Engineer: The target is cytochrome b-c1 complex subunit 7: MQLREAAHRSLLSAALRRREMLASLWNRASTAYRAKVGRELSNHGLLYEDCLIETEEVKLALKRLPPDVLNAREQRLKRAMVLSSQIKTLPPEVAEKLDPFESYLGPYLEQVKKEKEELLLTK

The starting nanobody, numbered sequentially like the target, is: QVQLVESGGGLVQAGGSLRLSCAASGSISSAIMMGWYRQAPGKQRELVAAIMSNGYILYADSVKGRFTLSRDNAKNTVYLQMNSLKPEDTAVYYCNVLGLGNYWGQGTQVTVSS

Modelled complex:
């Protein structure tokens, strides 16, 4: 039946256009959210990865960090706590030099996750 | 985005006790610091007590020994037990969470009558 096929194609086309519109809205919202988060992190001298929930994978990844990287993380956390307790933020000239989305933990976290995944496959 | 719900404020006589609670909800990451601040009329907002991600707790000198902060990680809730209350403790108490953002509650009034 030709009308049935045309209606089916029309429904599929409308669904695809709706999916594309929703994806575009999500991308714009994600960009705005990232910018807001970045500014707030920079105000306290924090990186995004400093604030990850310490799951077992995150704890294992932290143990693999080079000592210099781990110490820098600890110093950032200490500074943020002092600033917050005083209800202060970093001077703008200091905050603007920070890239709050610089990744230092991601590679180790991926490594830990792949090792856990491989272990499950050998059982 | 985090929402903070404070409760437990009110009017109490000097020497009395109150327990404040602050529940965090919404999309929450690891909190670096959670706690309570207060602001009396005509004064700047000041730290009362805060708990850090490593479990260390800071108290303002004026409340040490009288106030106890605790956290229920399962509920993302912090509690402030306030004992031996004084008229000087009269203020609006604000919950604060620092993590991916710096979030403040709307405040709860604590009034201590002599």

Analyst: All structures and changes in binding described here are computed, not measured.

Engineer: Does M52A, in the binder's CDR2, compromise predicted recognition of the target?

Analyst: No, predicted recognition improves. Methionine lies against the target's helical M81, and alanine keeps that contact with only a methyl group. A long, flexible side chain may be more than this spot needs. M52A is carried forward.

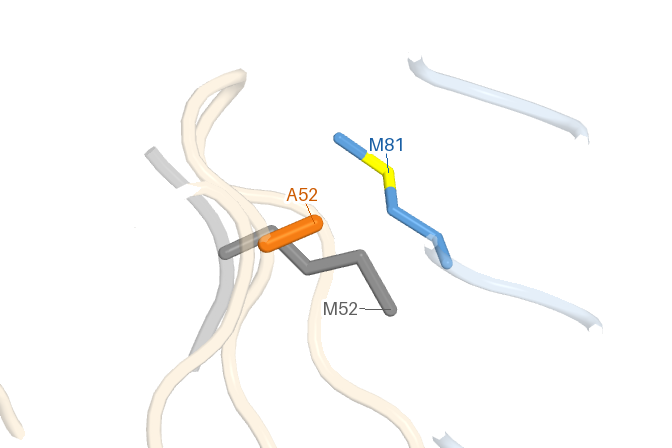
M52A beside the target's M81, with the old side chain in gray, the new one in orange and target residues in blue. Only one of the repeated predictions is pictured each time, with dashes for its possible hydrogen bonds; the text follows the consensus of the predictions, so the two can differ.

Engineer: Is modelled binding diminished in the N102A variant, changed in CDR3?

Analyst: Yes, greatly diminished. The binder's N102 rests against the target's H44, and with alanine there is no reliable placement of the binder. The asparagine may support that contact or the shape of CDR3, so it stays.

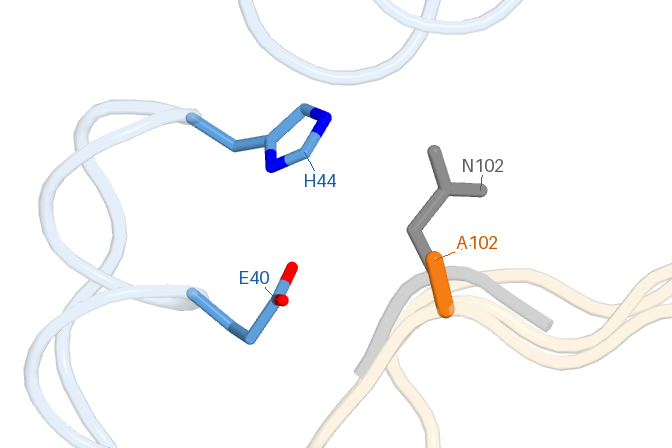
N102A, shown with the target's E40 and H44.

Engineer: Determine whether predicted binding rises after S30G in CDR1 together with N102A.

Analyst: No, it falls sharply. The binder's G30 keeps the backbone hydrogen bond to the target's C51 but loses serine's packing there. A102 leaves the target's H44 and only grazes E40. N102A is very damaging alone, so this says little about glycine, except that it offers no rescue.

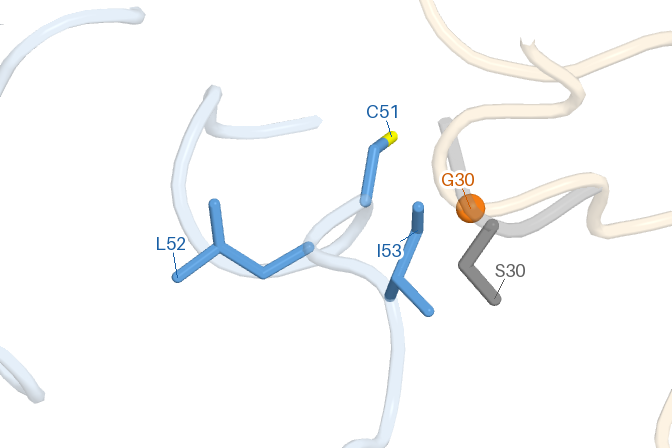
S30G, shown with the target's C51, L52 and I53.

Engineer: Do A52Q in CDR2 and L98S in CDR3 make this a better binder in the predictions?

Analyst: No, a much worse one. The binder's A52 contacts the target's M81, while its L98 sits against the target's H44 and A80. The variant cannot be placed with confidence, so its contacts are unknown. Both changes put polar groups where nonpolar ones pack, which could be costly, but their effects cannot be separated.

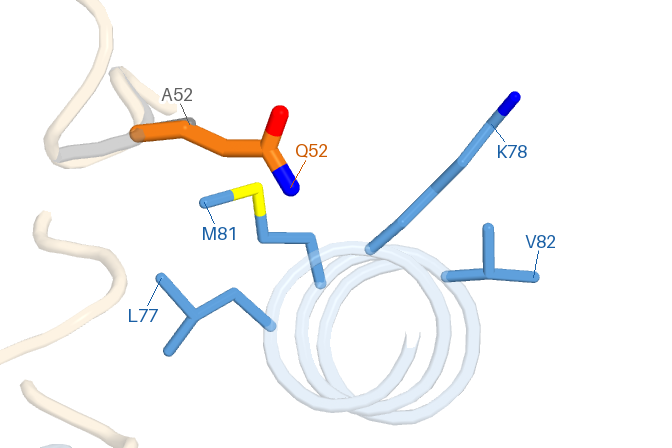
A52Q, with the variant laid onto the earlier design's pose, near the target's L77, K78, M81 and V82.

Engineer: Are I32T in CDR1 and G99I in CDR3 expected to increase affinity for the target?

Analyst: No; a large decrease is expected. The binder's I32 covers the target's C51, L77 and M81, whereas the smaller, more polar threonine meets I53 instead. The binder's I99 presses on the target's L41 and C51, which glycine only brushes. The binder shifts, and its S30 loses the backbone bond to C51. Either change could be responsible.

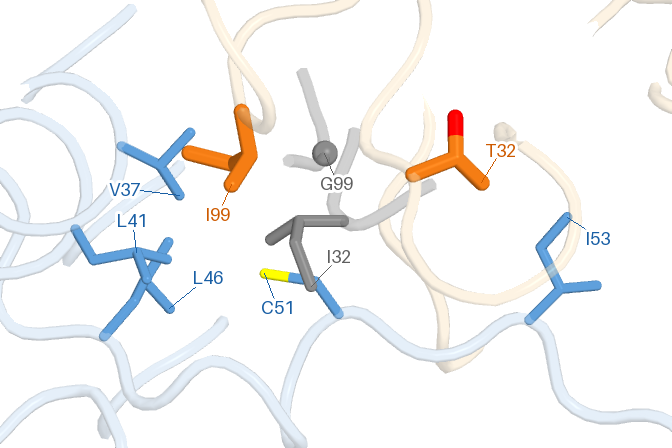
I32T and G99I, with the old binder laid onto the new pose, near the target's V37, L41, L46, C51 and I53.

Engineer: Is the S53A variant, changed in CDR2, a stronger predicted binder than the best design so far?

Analyst: No, about equivalent. The binder's serine hardly reaches the target's M81, and alanine makes no lasting contact, so the hydroxyl seems to contribute little. The best design so far still carries only M52A.

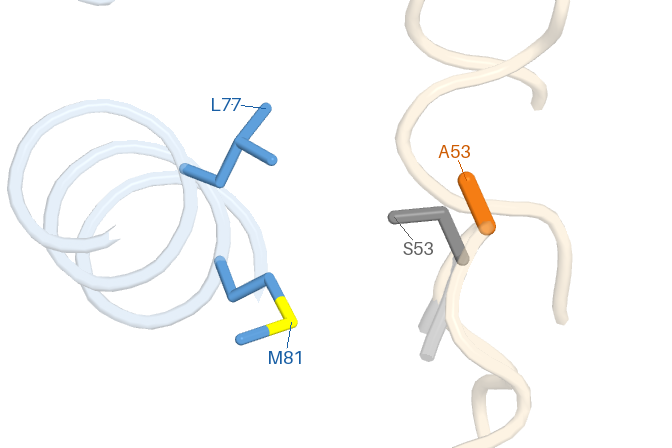
S53A, shown with the target's L77 and M81.

Engineer: Does I32F with G99I compromise recognition in the model?

Analyst: Yes, modelled recognition is badly compromised. The binder's F32 keeps isoleucine's partners and adds the target's L46 and A80, while I99 packs against the target's E40, L41 and L46. Yet the binder shifts again, and its L98 and L100 lose the target's A80 and V37, respectively. Both shifted designs share G99I, hinting that this position needs glycine's small size or flexibility, though the change is never tested alone.

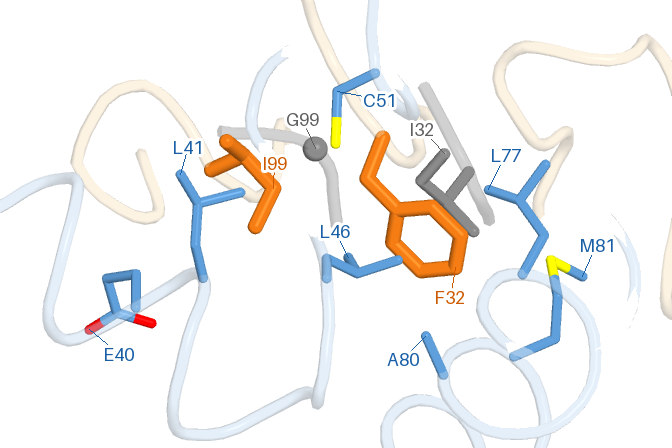
I32F and G99I among the target's E40, L41, L46, C51, L77, A80 and M81.

Engineer: Is predicted binding diminished in the variant with S30A and S53R?

Analyst: No; it is enhanced. The binder's A30 keeps the backbone bond to the target's C51, and its packing moves from C51 to the hydrophobic I53. The binder's R53 reaches much farther than serine, forming a salt bridge with the target's E54 and a hydrogen bond to the backbone of D50, although it also nears the positive R73. Either change could supply the gain, and both are carried forward.

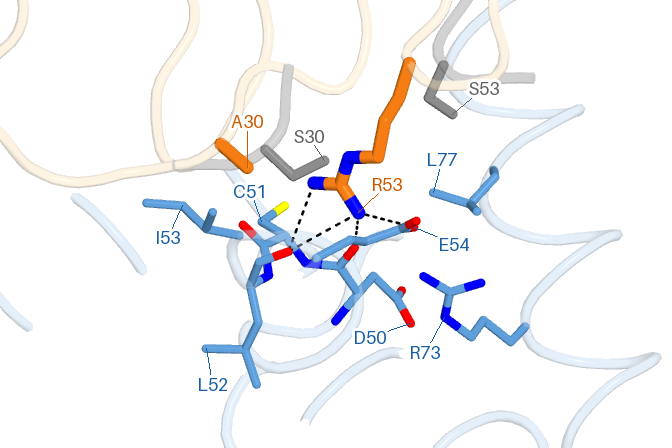
S30A and S53R, shown with the target's D50, C51, I53, E54 and R73.

Engineer: Determine whether computed binding rises after L58Q in CDR2 and N102S.

Analyst: No, it falls steeply. The binder's position 58 touches the target only lightly with either side chain. Its S102 merely skims the target's E40 and H44, where asparagine sits firmly against H44. Given the N102A result, I suspect the serine, though L58Q may contribute.

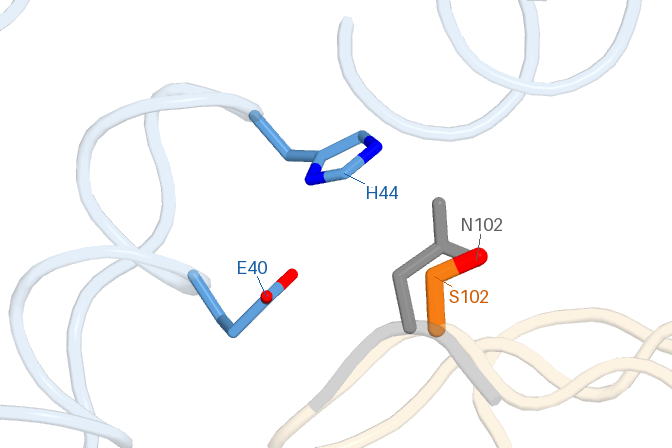
N102S, shown with the target's E40 and H44.

Engineer: Does I28F, in CDR1, make this a better binder according to the model?

Analyst: No, it is essentially no different. The binder's isoleucine just brushes the target's I53, and phenylalanine finds no steady partner. The binder's A30 loses its backbone bond to the target's C51, and S29 takes over the packing on I53. That bond therefore seems dispensable. I28 stays.

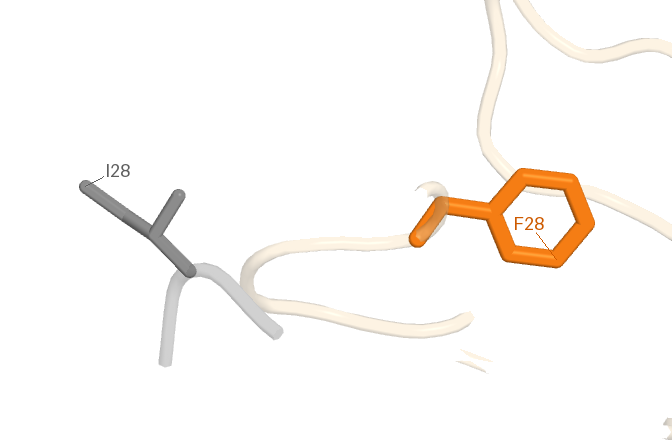
I28F, with the old binder laid onto the new pose and no target residue close enough to draw.

Engineer: Is Y56P, in CDR2, expected to increase affinity?

Analyst: No; little change is expected. The binder's tyrosine leans on the target's M81, and proline gives that up. The binder's A30 and R53 lose their bonds to the target's backbone, while its N54 gains a hydrogen bond to the target's E54. These differences may offset each other or simply matter little. Y56 stays.

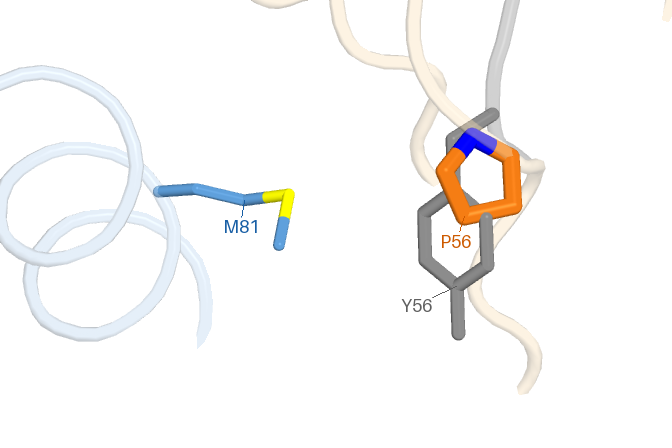
Y56P, shown with the target's M81.

Engineer: Is the L100G variant, changed in CDR3, predicted to be stronger than the best design so far?

Analyst: No, far weaker. The binder's leucine nestles among the target's V37, L41, Y48 and C51, while glycine retains only a faint touch on V37. Removing the side chain probably leaves this hydrophobic patch unfilled and may loosen the loop.

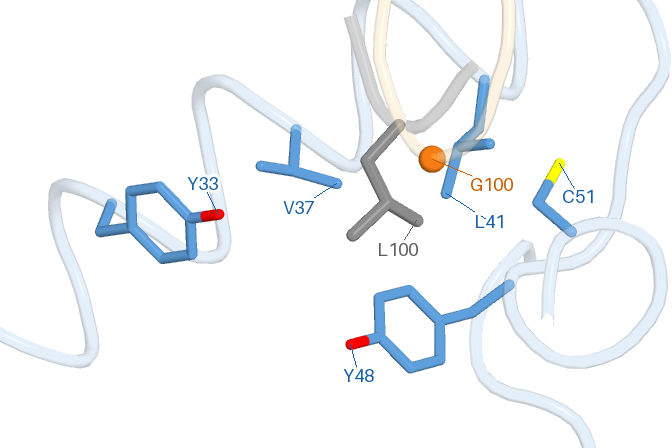
L100G, shown with the target's Y33, V37, L41, Y48 and C51.

Engineer: Do S27G and A30M, both in CDR1, compromise predicted recognition?

Analyst: No, it is essentially unaffected. The binder's position 27 has no steady contact either way. Its M30 spreads over the target's Y48, C51, L52 and I53, but lacks alanine's backbone bond to C51. There is evidently room for a longer side chain, with no net benefit from this pair, and neither change is kept.

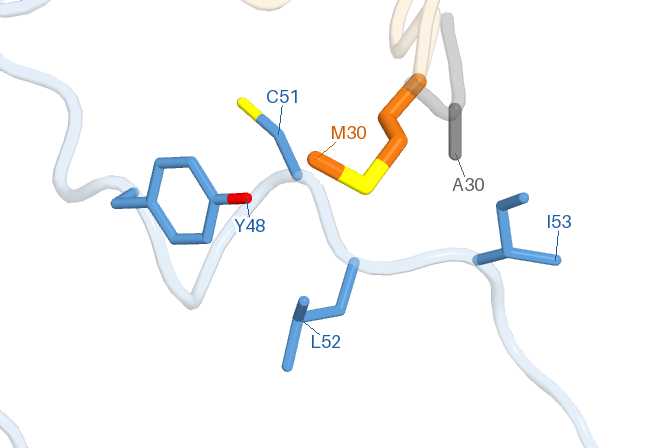
A30M, shown with the target's Y48, C51, L52 and I53.

Engineer: Is modelled binding diminished in the L58I variant?

Analyst: No, it stays about the same. The binder's leucine grazes the target's M81 and S85, and isoleucine only S85, as fits a position at the rim. The binder's L98 also loses the target's A80 without apparent cost. L58 stays.

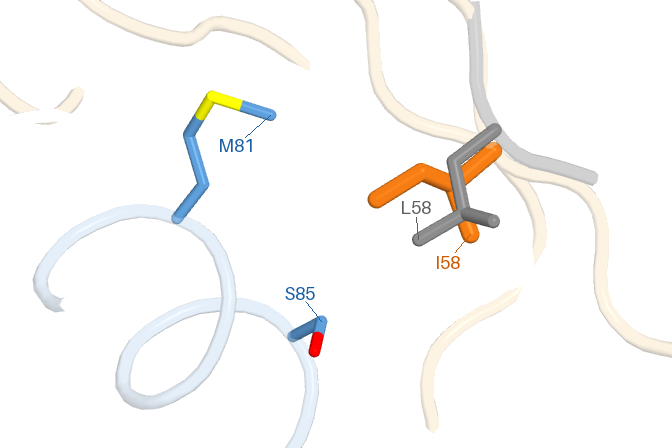
L58I, shown with the target's M81 and S85.

Engineer: Determine whether predicted binding rises after the reversal R53S.

Analyst: No, it stays flat. The binder loses the salt bridge to the target's E54 and the bond to D50, but also the like charge near R73. Repulsion and the cost of shedding water may cancel what arginine offers. This suggests that S30A supplies much of the pair's earlier gain. With no improvement here, R53 remains.

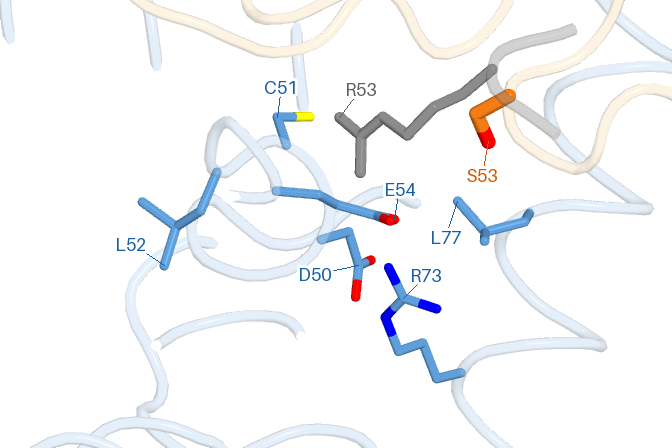
R53S, shown with the target's D50, E54, R73 and L77.

Engineer: Does L98I make this a better binder in the predictions?

Analyst: No, a far worse one. The binder's isoleucine keeps the target's H44 but loses A80. That contact also disappears harmlessly with L58I, so contacts alone don't explain the drop. Isoleucine branches closer to the backbone than leucine, and that shape may fit poorly here.

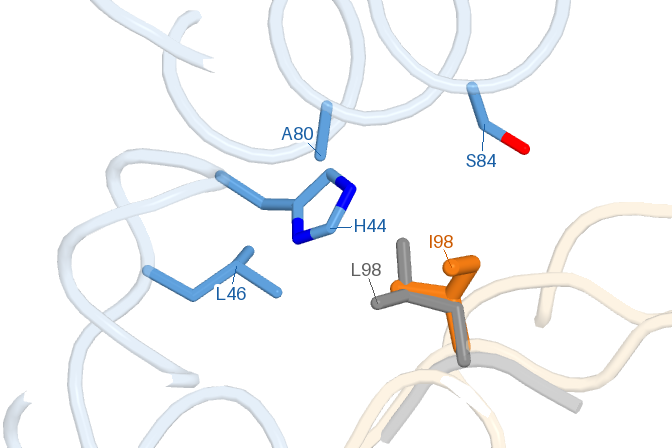
L98I, shown with the target's H44, L46, A80 and S84.

Engineer: Is L100W expected to increase affinity?

Analyst: Yes, an increase is expected. The binder's tryptophan gives up leucine's contacts with the target's V37 and L41, keeps Y48 and C51, and adds a hydrogen bond to the backbone of Y48. A broad ring with an NH donor plausibly suits this hydrophobic surface beside a backbone carbonyl. The binder's L98 also trades the target's A80 for L46. L100W is carried forward.

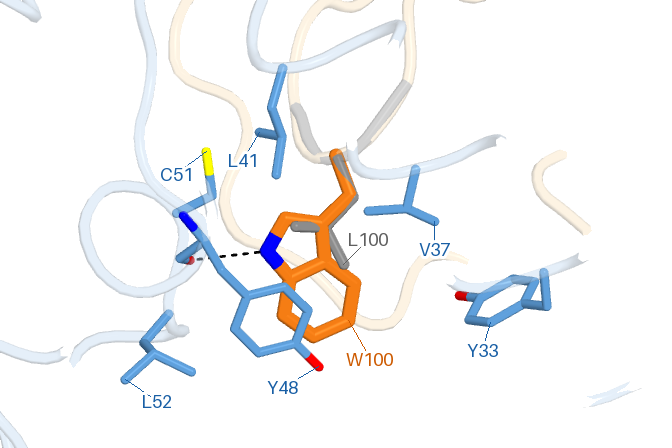
L100W, shown with the target's V37, L41, Y48 and C51.

Engineer: Is the W100I variant a stronger predicted binder than the best design so far?

Analyst: No, weaker. The binder's isoleucine packs against the target's V37, L41, Y48 and C51, much as leucine does, but cannot hydrogen-bond to Y48. Touching more residues apparently does not make up for losing the ring and its bond. W100 stays.

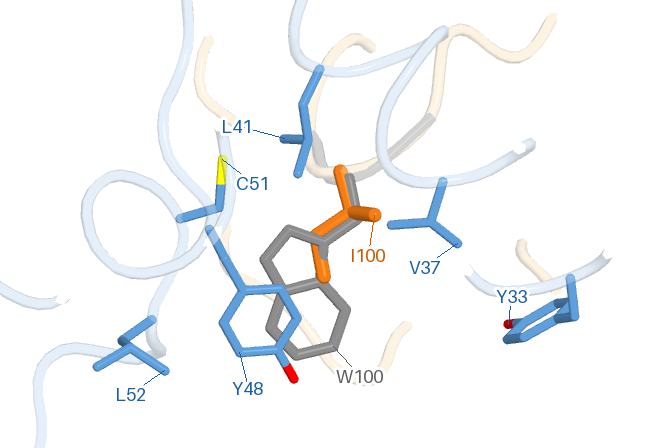
W100I, shown with the target's V37, L41, Y48 and C51.

Engineer: Does S29G in CDR1 with L98Y compromise modelled recognition?

Analyst: Yes, it is severely compromised. The binder's position 29 only skims the target's C51 and I53, before and after. Its Y98 hydrogen-bonds to the target's H44 and packs against H44 and S84, but loses leucine's contact with L46. The result with L98I makes tyrosine the likelier cause, although S29G cannot be excluded.

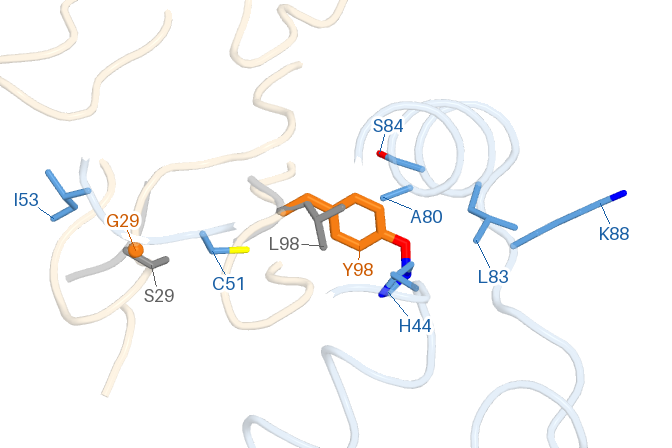
L98Y and S29G, shown with the target's H44, C51, I53 and S84.

Engineer: Which design is best overall?

Analyst: The one with S30A, M52A, S53R and L100W. It is predicted to bind far better than the starting nanobody, with a confidently modelled interface. Its sequence is: QVQLVESGGGLVQAGGSLRLSCAASGSISAAIMMGWYRQAPGKQRELVAAIARNGYILYADSVKGRFTLSRDNAKNTVYLQMNSLKPEDTAVYYCNVLGWGNYWGQGTQVTVSS

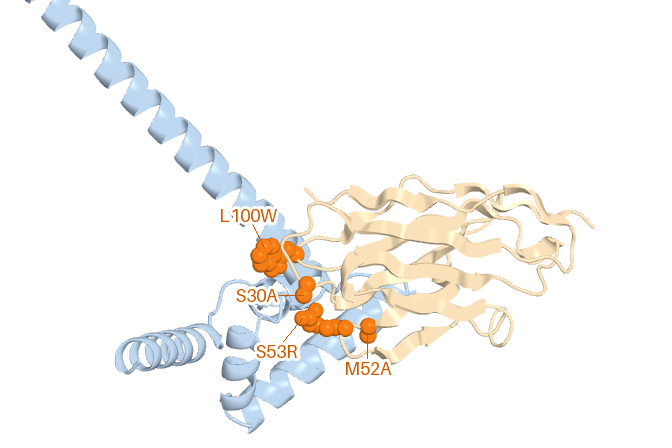
The final complex, with the target in pale blue, the binder in pale orange and side chains that differ from the start as orange spheres.

Engineer: What does this target want from a binder?

Analyst: The predictions favor closely fitting, mostly hydrophobic contacts centered on CDR3. The binder's position 100 does best with tryptophan, which covers the target's Y48 and C51 and bonds to the backbone of Y48. Around the target's H44, they favor the binder's L98 and N102; every design replacing either fares much worse.

They also favor a small alanine at binder position 52, against the target's M81, and probably alanine at 30, beside the target's I53. The binder's I32, against the target's C51 and L77, and its G99 are safest kept, though they are only changed together. In the framework, the binder's Y37 hydrogen-bonds to the target's S84 and joins R45 and W104 against the target's I87, but none of these is varied.

Binder positions 27, 28, 53, 56 and 58 tolerate at least some substitutions with little predicted effect. The predictions argue against emptying position 100, reshaping 98, shortening 102, or adding bulk at 99 while altering 32. Extra contacts, even a salt bridge, are not enough by themselves to improve predicted binding.